# Mutations in an antibody Fv designed against a helix-turn-helix regulator

The target was a helix-turn-helix transcriptional regulator from Chitinophagaceae, possibly a single domain of the full protein. Its site was a largely helical surface with both nonpolar and charged side chains. All structures and binding effects described here were computed, and none was measured.

Target sequence: MVKSNSQRYYRDEQLLAFIGAKMKEIRLSKDISIGVLAKECKVDDSQISRMEHGKVNFSMSMLYRIAEVLKVAPRDLLPPL

Starting Fv: VH: EVQLVQSGAEVKKPGESLKISCKGSGYNFTKSDLHWVRQAPGQRLEWMGSIDLEDGEPAYNQKFKDRFVFSLDTSVSTAYLQISSLKAEDTAVYYCARSFGIILAYWGQGTTVTVSS VL: DIQMTQSPSSVSASVGDRVTITCSASQGIYNFLNWYQQKPGKAPKLLIYHADELESGVPSRFSGSGSGTDFTLTISSLQPEDFATYYCQYYLTIPETFGGGTKLEIK

Folding the sequences together gives this model.
């Protein structure tokens, strides 16, 4: 039985770019620094920067935590479909 | 009122370098991204890349990653586009544009660059 | 890269006409499309963002529609000051790309 996980997770670059741009827009509109968001999400500042640039395929749990810190609904970070 | 004021027109010879400035005012300079867009005579607008004004991270269109360098000086609210080893094909108007959120709502007046022998 | 195809490349119309300009993306882009107006010697001016949202200060005769791959800019009653070139723009992922432009000429 092969036990390696060789598959990449599904990745939608446009979706990740939208979510990153939306979280940056909301964060800046509320005058929240990268450092504050990073602390509340228990990640490095660089990870927040990477998320905001669409470079991270982060979990649904992280999406919900970001929404909670920014005081928006999780769907406010998602594109309308 | 948000304003982006660019440096004046340049006439250059092939092989020279230049540095275009884009000075922002009327809004917190560091709370958005700044984009560079060029337009060769009679051609479409061409996105060159952007620089995150908060953290200084550039993002280049791969076409422009070789001879084009984005930089910023936040102490004077100014972004720069440096072009080295100029070629005739670099003849264009170069615009800076500032996002409001994710939308390019504010544009500089453009800097005309002419590269000829 | 996402390519934006604009049509027509030019259109000649009279004051009061309804003008429709289209833009097609090479793949789905949701609603991540802007429309710009550019007059000779001037910087582009944002008209429509997110496919159908009117920018502040832009006359209500301008409207945008579409999502996915096919997008439309409509001018409901053409005015003399609408002589310009119009560009669509995909703006979310790298590289951002512009359409080839539509030159609107007023008869």
């Amino acid at each position: 039985m092969v036990k390696s996980n060789s598959q990449r997770y599904y990745r939608d670059e446009q979706l990740l770019a939208f979510i990153g741009a939306k979280m940056k827009e909301i964060r800046l509109s509320k005058d929240i620094s990268i450092g504050v968001l990073a602390k509340e999400c228990k990640v490095d500042d660089s990870q927040i920067s990477r998320m905001e640039h669409g470079k991270v395929n982060f979990s649904m749990s992280m999406l919900y935590r970001i929404a909670e810190v920014l005081k928006v609904a999780p769907r406010d970070l998602l594109p309308p479909l | 009122e948000v304003q982006l004021v660019q440096s004046g027109a340049e006439v250059k010879k092939p092989g020279e370098s230049l540095k275009i400035s884009c000075k922002g005012s009327g809004y917190n300079f560091t709370k958005s991204d700044l984009h560079w867009v060029r337009q060769a005579p009679g051609q479409r607008l061409e996105w060159m890349g952007s620089i995150d004004l908060e953290d200084g991270e550039p993002a280049y269109n791969q076409k422009f990653k070789d001879r084009f360098v984005f930089s910023l000086d936040t102490s004077v609210s100014t972004a720069y586009l440096q072009i080295s080893s100029l070629k005739a094909e670099d003849t264009a108007v170069y615009y800076c544009a500032r996002s409001f959120g994710i939308i390019l709502a504010y544009w500089g007046q453009g800097t005309t660059v002419t590269v000829s022998s | 890269d996402i390519q934006m195809t604009q049509s027509p490349s030019s259109v000649s119309a009279s004051v009061g006409d309804r003008v429709t300009i289209t833009c097609s993306a090479s793949q789905g882009i949701y609603n991540f499309l802007n429309w710009y107006q550019q007059k000779p010697g001037k910087a582009p001016k944002l008209l429509i963002y997110h496919a159908d949202e009117l920018e502040s200060g832009v006359p209500s005769r301008f409207s945008g529609s579409g999502s996915g791959t096919d997008f439309t800019l409509t001018i409901s009653s053409l005015q003399p000051e609408d002589f310009a070139t119009y560009y669509c723009q995909y703006y979310l992922t790298i590289p951002e790309t512009f359409g080839g432009g539509t030159k609107l000429e007023i008869k």

Residues were numbered sequentially along each chain, and antibody residues are marked heavy or light. In the starting model, heavy D33 and D52 formed salt bridges with target K24, heavy E54 with target R27, and heavy K31 with target D31. The light chain covered target Q14, A17 and F18. Each mutant was compared with the current lead, initially this Fv.

## Heavy K31D and light L92F/T93L

This mutant was predicted to bind worse than the starting Fv. Heavy K31 had paired with target D31 and rested on L28, while light L92 and T93 had covered target Q14, A17 and F18. The mutant could not be placed reliably. Repulsion between the new aspartate and target D31 was plausible, but inseparable from the light-chain changes.

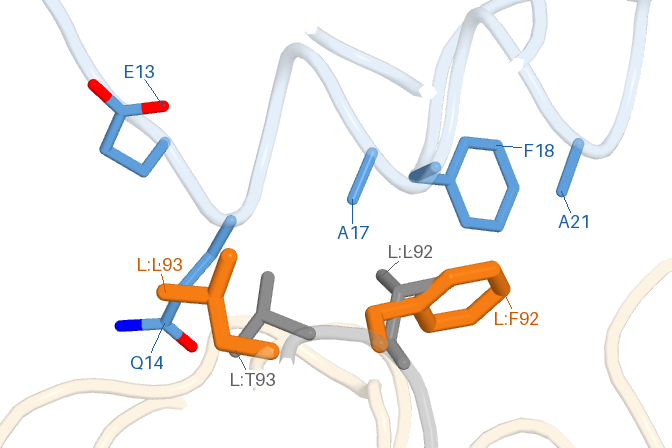
Light L92F/T93L near target Q14, A17 and F18, with old side chains in gray, new ones in orange and target residues in blue. The close-ups each come from a single predicted structure, whose polar contacts are dashed; only those that persist from model to model count as bonds in the text.

## Heavy I102P and light I29Q/F32N/L92F

For this mutant, predicted affinity held about steady, and the lead was kept. Heavy P102 lost the contact with target A21, and light N32 traded packing against target F18 for a hydrogen bond to Q14. Light Q29 gained a hydrogen bond to target D12, and light F92 spread across target Q14, A17, F18 and A21. Gains and losses may have cancelled.

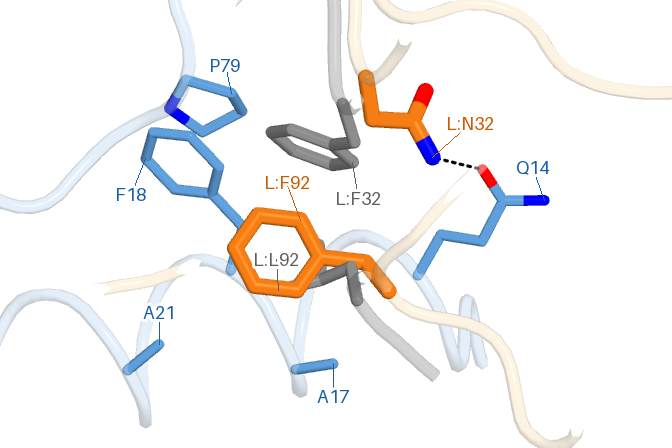
Light F32N/L92F beside target Q14, A17, F18 and A21.

## Heavy D52Y/E54Q and light I29K/T93K

These mutations amounted to a downgrade in predicted binding. They removed the carboxylates paired with target K24 and R27 and put lysines at two light-chain positions near target Q14. Poorer charge complementarity was a reasonable inference, although the mutant's binding geometry remained uncertain.

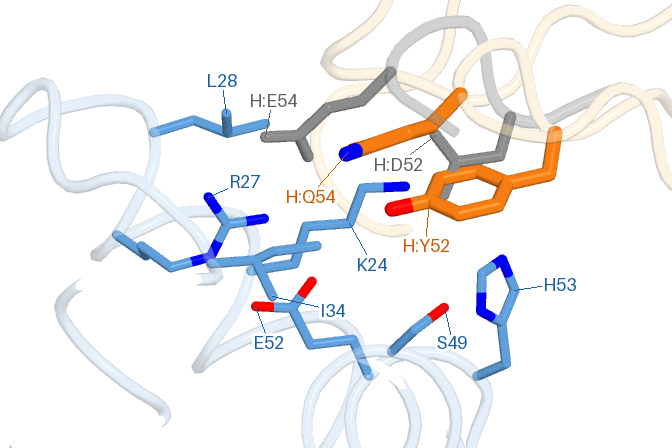
Heavy D52Y/E54Q with target K24, R27, I34 and H53.

## Heavy K31R/P58I and light T93M

This mutant was classed as strongly affinity-enhancing in the predictions and became the current lead. Heavy R31, in CDR-H1, kept the lysine's salt bridge to target D31 and its contact with L28, while adding contact with target S33 and a hydrogen bond to the D31 backbone. Arginine's broad guanidinium group can engage several acceptors at once.

Light M93, in CDR-L3, lay along target E13, Q14 and A17, whereas the shorter threonine had reached only Q14. Heavy position 58 made no persistent contact before or after, but nearby heavy E54 gained a hydrogen bond to the target I34 backbone, and heavy D55 engaged target S49 and H53. Any of the three mutations could have contributed.

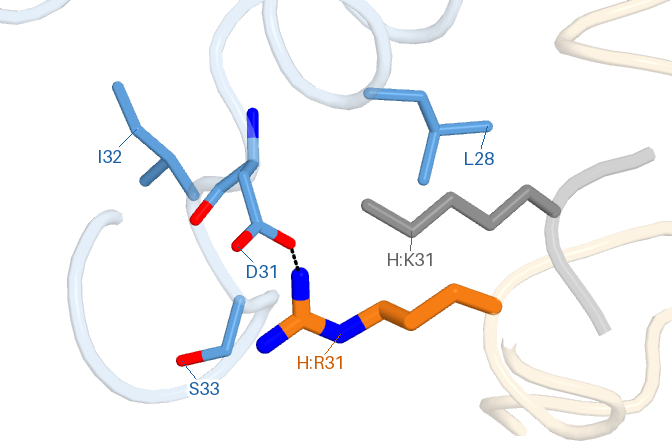
Heavy K31R beside target L28, D31 and S33.

## Light Y30N

Modelled binding of this mutant showed a loss relative to the current lead. In that lead, light Y30 of CDR-L1 lay against target Q14, F18 and P79, whereas asparagine only grazed P79 and P80. Other losses included the hydrogen bond from light H50 to target E25, although heavy E57 gained a salt bridge to target K55. The small amide probably could not cover the nonpolar patch as the ring had.

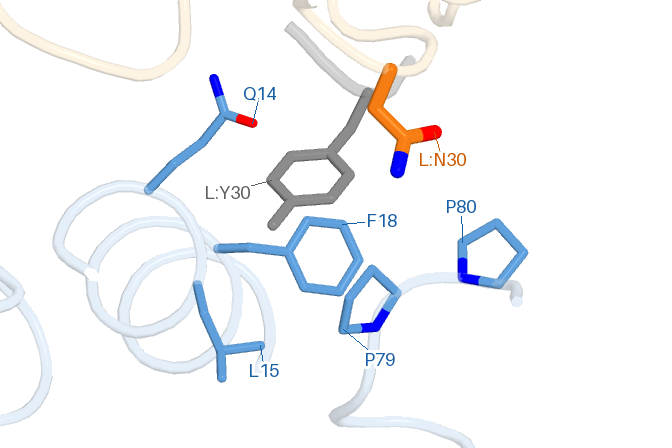
Light Y30N with target Q14, F18, P79 and P80.

## Heavy N28T/G56L/A105V and light E53K

Against the current lead, this mutant was predicted to bind better, and all four mutations were carried forward. None of these positions contacted the target consistently, before or after. Elsewhere, heavy E57 gained a salt bridge to target K55 and heavy I102 settled against target K24 and E25, while heavy F100 left target S29. An indirect adjustment of the loops was possible, but could not be assigned to one mutation.

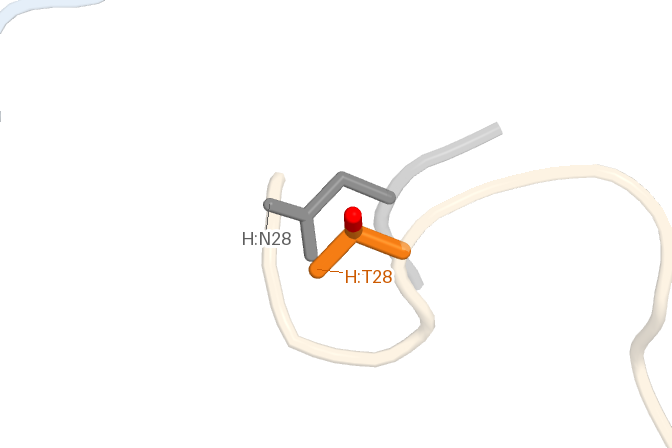
Heavy N28T, with no target residue near enough to be drawn.

## Heavy S99T

For heavy S99T, predicted affinity improved, making this mutant the current lead. Neither serine nor threonine at this CDR-H3 position held a contact with the target, so contacts did not explain the gain. The added methyl group may have steadied the loop.

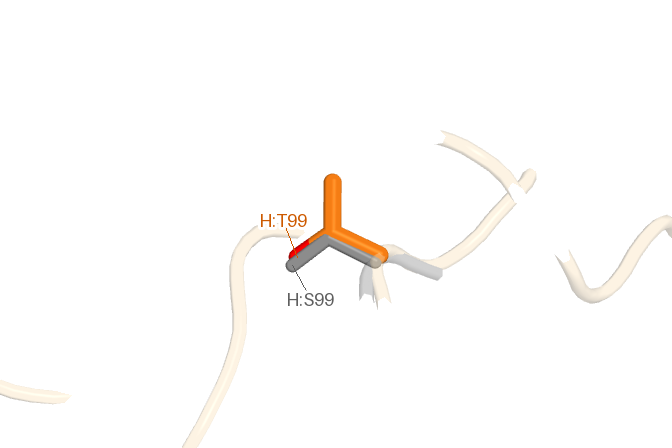
Heavy S99T, with no target residue within drawing range.

## Heavy D55P and light G28D/Y30F/N31D

This set represented a downgrade in computed binding. Heavy P55 still touched target I34 and S49 but lacked the aspartate's hydrogen bonds to S49 and H53. Heavy D52 and E57 also lost packing against target H53, though heavy E57 gained a hydrogen bond to target S49.

Light D28 kept the backbone hydrogen bond to target Q14, light F30 kept the tyrosine's packing, and light D31 lost only a marginal contact with target F18. The disturbed CDR-H2 network thus seemed the likelier cause, although it was not isolated.

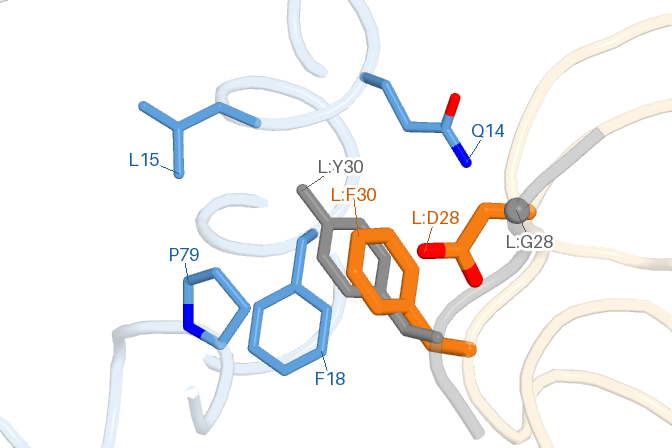
Light G28D/Y30F near target Q14, F18 and P79.

## Heavy D52Y/E54G/E57D and light L92G

The predictions marked this mutant as strongly affinity-lowering. In the lead, heavy D52, E54 and E57 paired with target K24, R27 and K55, respectively, and light L92 rested on target Q14 and A17. No dependable model of the complex emerged. Removing two acids, shortening a third and stripping away the leucine side chain probably weakened both halves of the interface.

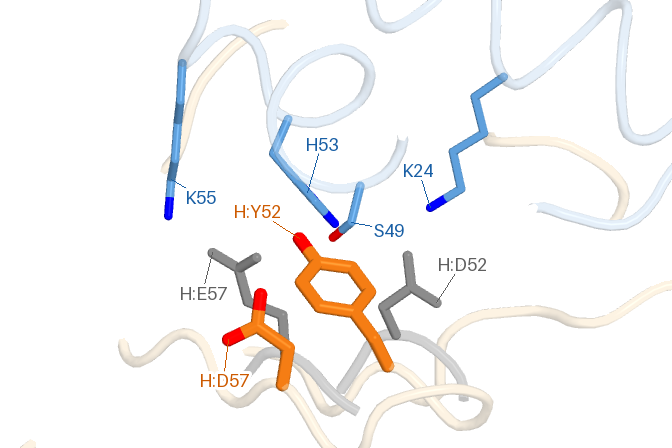
Heavy D52Y/E57D laid onto the earlier design's pose, with target K24, S49, H53 and K55.

## Heavy D55E/I102P and light G28T/Y30W

When binding was modelled for this mutant, the result was a large loss relative to the current lead. Heavy D55 had hydrogen-bonded to target S49 and H53, heavy I102 had covered target A21, K24 and E25, and light G28 and Y30 had met target Q14. The new contacts could not be established. Proline may have distorted CDR-H3, or the larger side chains may have fitted poorly. Heavy I102P had also appeared in an earlier neutral combination, which cautioned against blaming it alone.

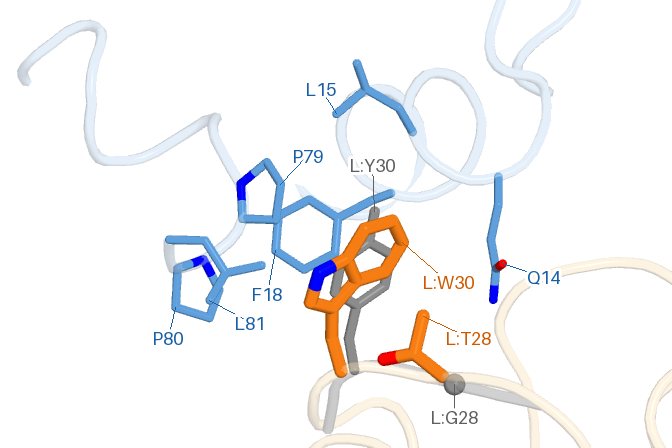
Light G28T/Y30W with target Q14, L15, F18 and P79.

## Heavy S32G

Heavy S32G was predicted to bind about as well as the current lead and was not retained. The serine had no lasting target contact, and glycine merely brushed target L28. This CDR-H1 hydroxyl apparently contributed little.

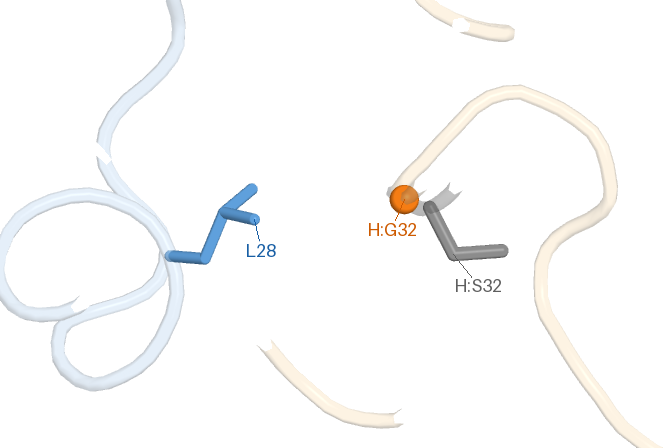
Heavy S32G next to target L28.

## Heavy D52F

For heavy D52F, predicted affinity declined sharply. Phenylalanine still lay against target H53, but the salt bridge to target K24 and the hydrogen bond to H53 disappeared, and heavy E57 lost its packing against that histidine. As a single mutation, this gave the clearest indication that the position needed the polar interactions of its carboxylate, which an aromatic ring could not supply.

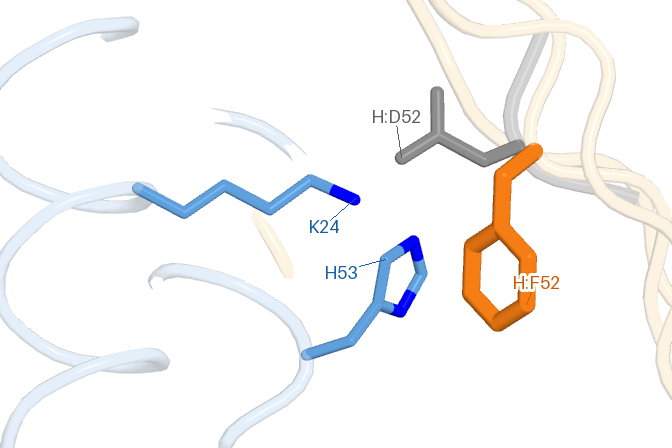
Heavy D52F with target K24 and H53.

## Heavy D33H/E54P and light F32D/H50N

These mutations were a major downgrade to expected binding. Heavy D33 and E54 had formed salt bridges with target K24 and R27, light F32 had covered target F18 and A21, and light H50 had hydrogen-bonded to target E25. The mutant's placement was unresolved. Lost ion pairs and a new charge beside a nonpolar patch were both plausible causes.

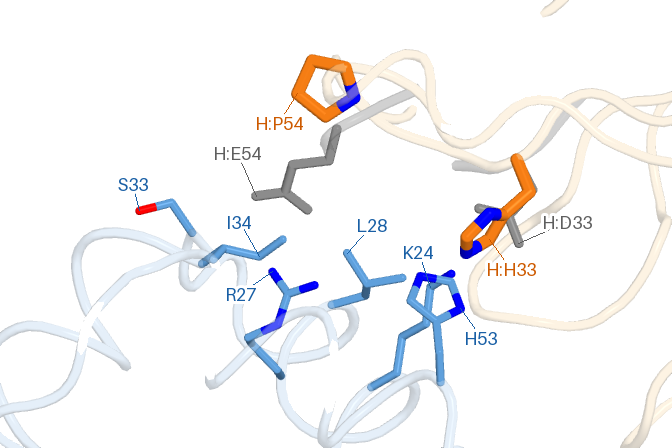
Heavy D33H/E54P superimposed on the earlier design's pose, near target K24, R27 and I34.

## Heavy D33E/D52S and light Y30F

This mutant was computed to be strongly affinity-lowering. Heavy E33 preserved the salt bridge to target K24, and light F30 preserved the ring's contacts. Heavy S52, however, no longer engaged target K24 or H53, and heavy D55 and E57 lost interactions with target H53. Heavy R31 also came close to the like-charged target R27. The pattern resembled that of heavy D52F and pointed toward the missing aspartate, without excluding the other mutations.

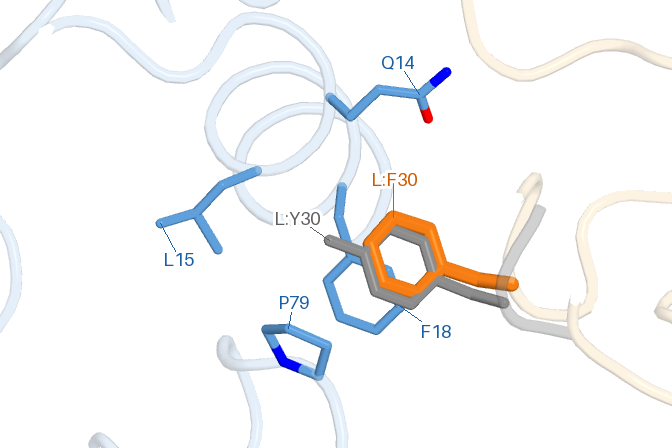
Light Y30F beside target Q14, F18 and P79.

## Heavy D52S/E54R/G101S/I102N

Predicted binding of this mutant fell far below that of the current lead. The mutations removed acidic partners of target K24 and R27, enlarged a glycine lying near target L28, and replaced the isoleucine over target A21 with a polar residue. No trustworthy arrangement was obtained, so repulsion between heavy R54 and target R27 remained one possible explanation among several.

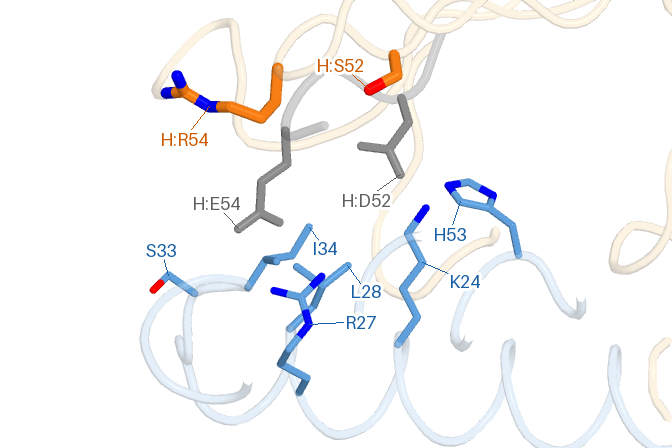
Heavy D52S/E54R laid onto the earlier design's pose, with target K24, R27, I34 and H53.

## The final design and the target's preferences

The best design carried heavy N28T/K31R/G56L/P58I/S99T/A105V and light E53K/T93M, and was predicted to bind far better than the starting Fv. Its interface was modelled with confidence.

Final Fv: VH: EVQLVQSGAEVKKPGESLKISCKGSGYTFTRSDLHWVRQAPGQRLEWMGSIDLEDLEIAYNQKFKDRFVFSLDTSVSTAYLQISSLKAEDTAVYYCARTFGIILVYWGQGTTVTVSS VL: DIQMTQSPSSVSASVGDRVTITCSASQGIYNFLNWYQQKPGKAPKLLIYHADKLESGVPSRFSGSGSGTDFTLTISSLQPEDFATYYCQYYLMIPETFGGGTKLEIK

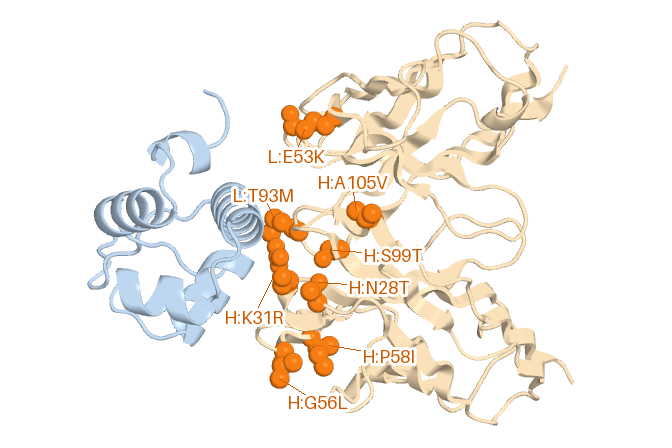
The final complex, with the target in pale blue, the binder in pale orange and side chains differing from the start as orange spheres.

The predictions favored an acidic heavy-chain surface opposite the target's basic residues: heavy D33 and D52 at target K24, heavy E54 at target R27, and heavy E57 at target K55, with heavy D55 hydrogen-bonding to target S49 and H53. Opposite target D31 the charges were reversed, and arginine at heavy 31 belonged to the combination with the largest predicted gain.

Along the target helix from E13 to E25, the favored side chains were mostly aromatic or aliphatic: light Y30, F32, L92 and M93 and heavy I102, with light H50 supplying a hydrogen bond. Single mutations supported aspartate at heavy 52, a ring at light 30 and, away from direct contact, threonine at heavy 99. The other preferences rested on contacts and combined mutations. The predictions argued against replacing heavy D52 or shrinking light Y30 to a small polar residue and, less directly, against putting proline or positive charge in place of the CDR-H2 acids.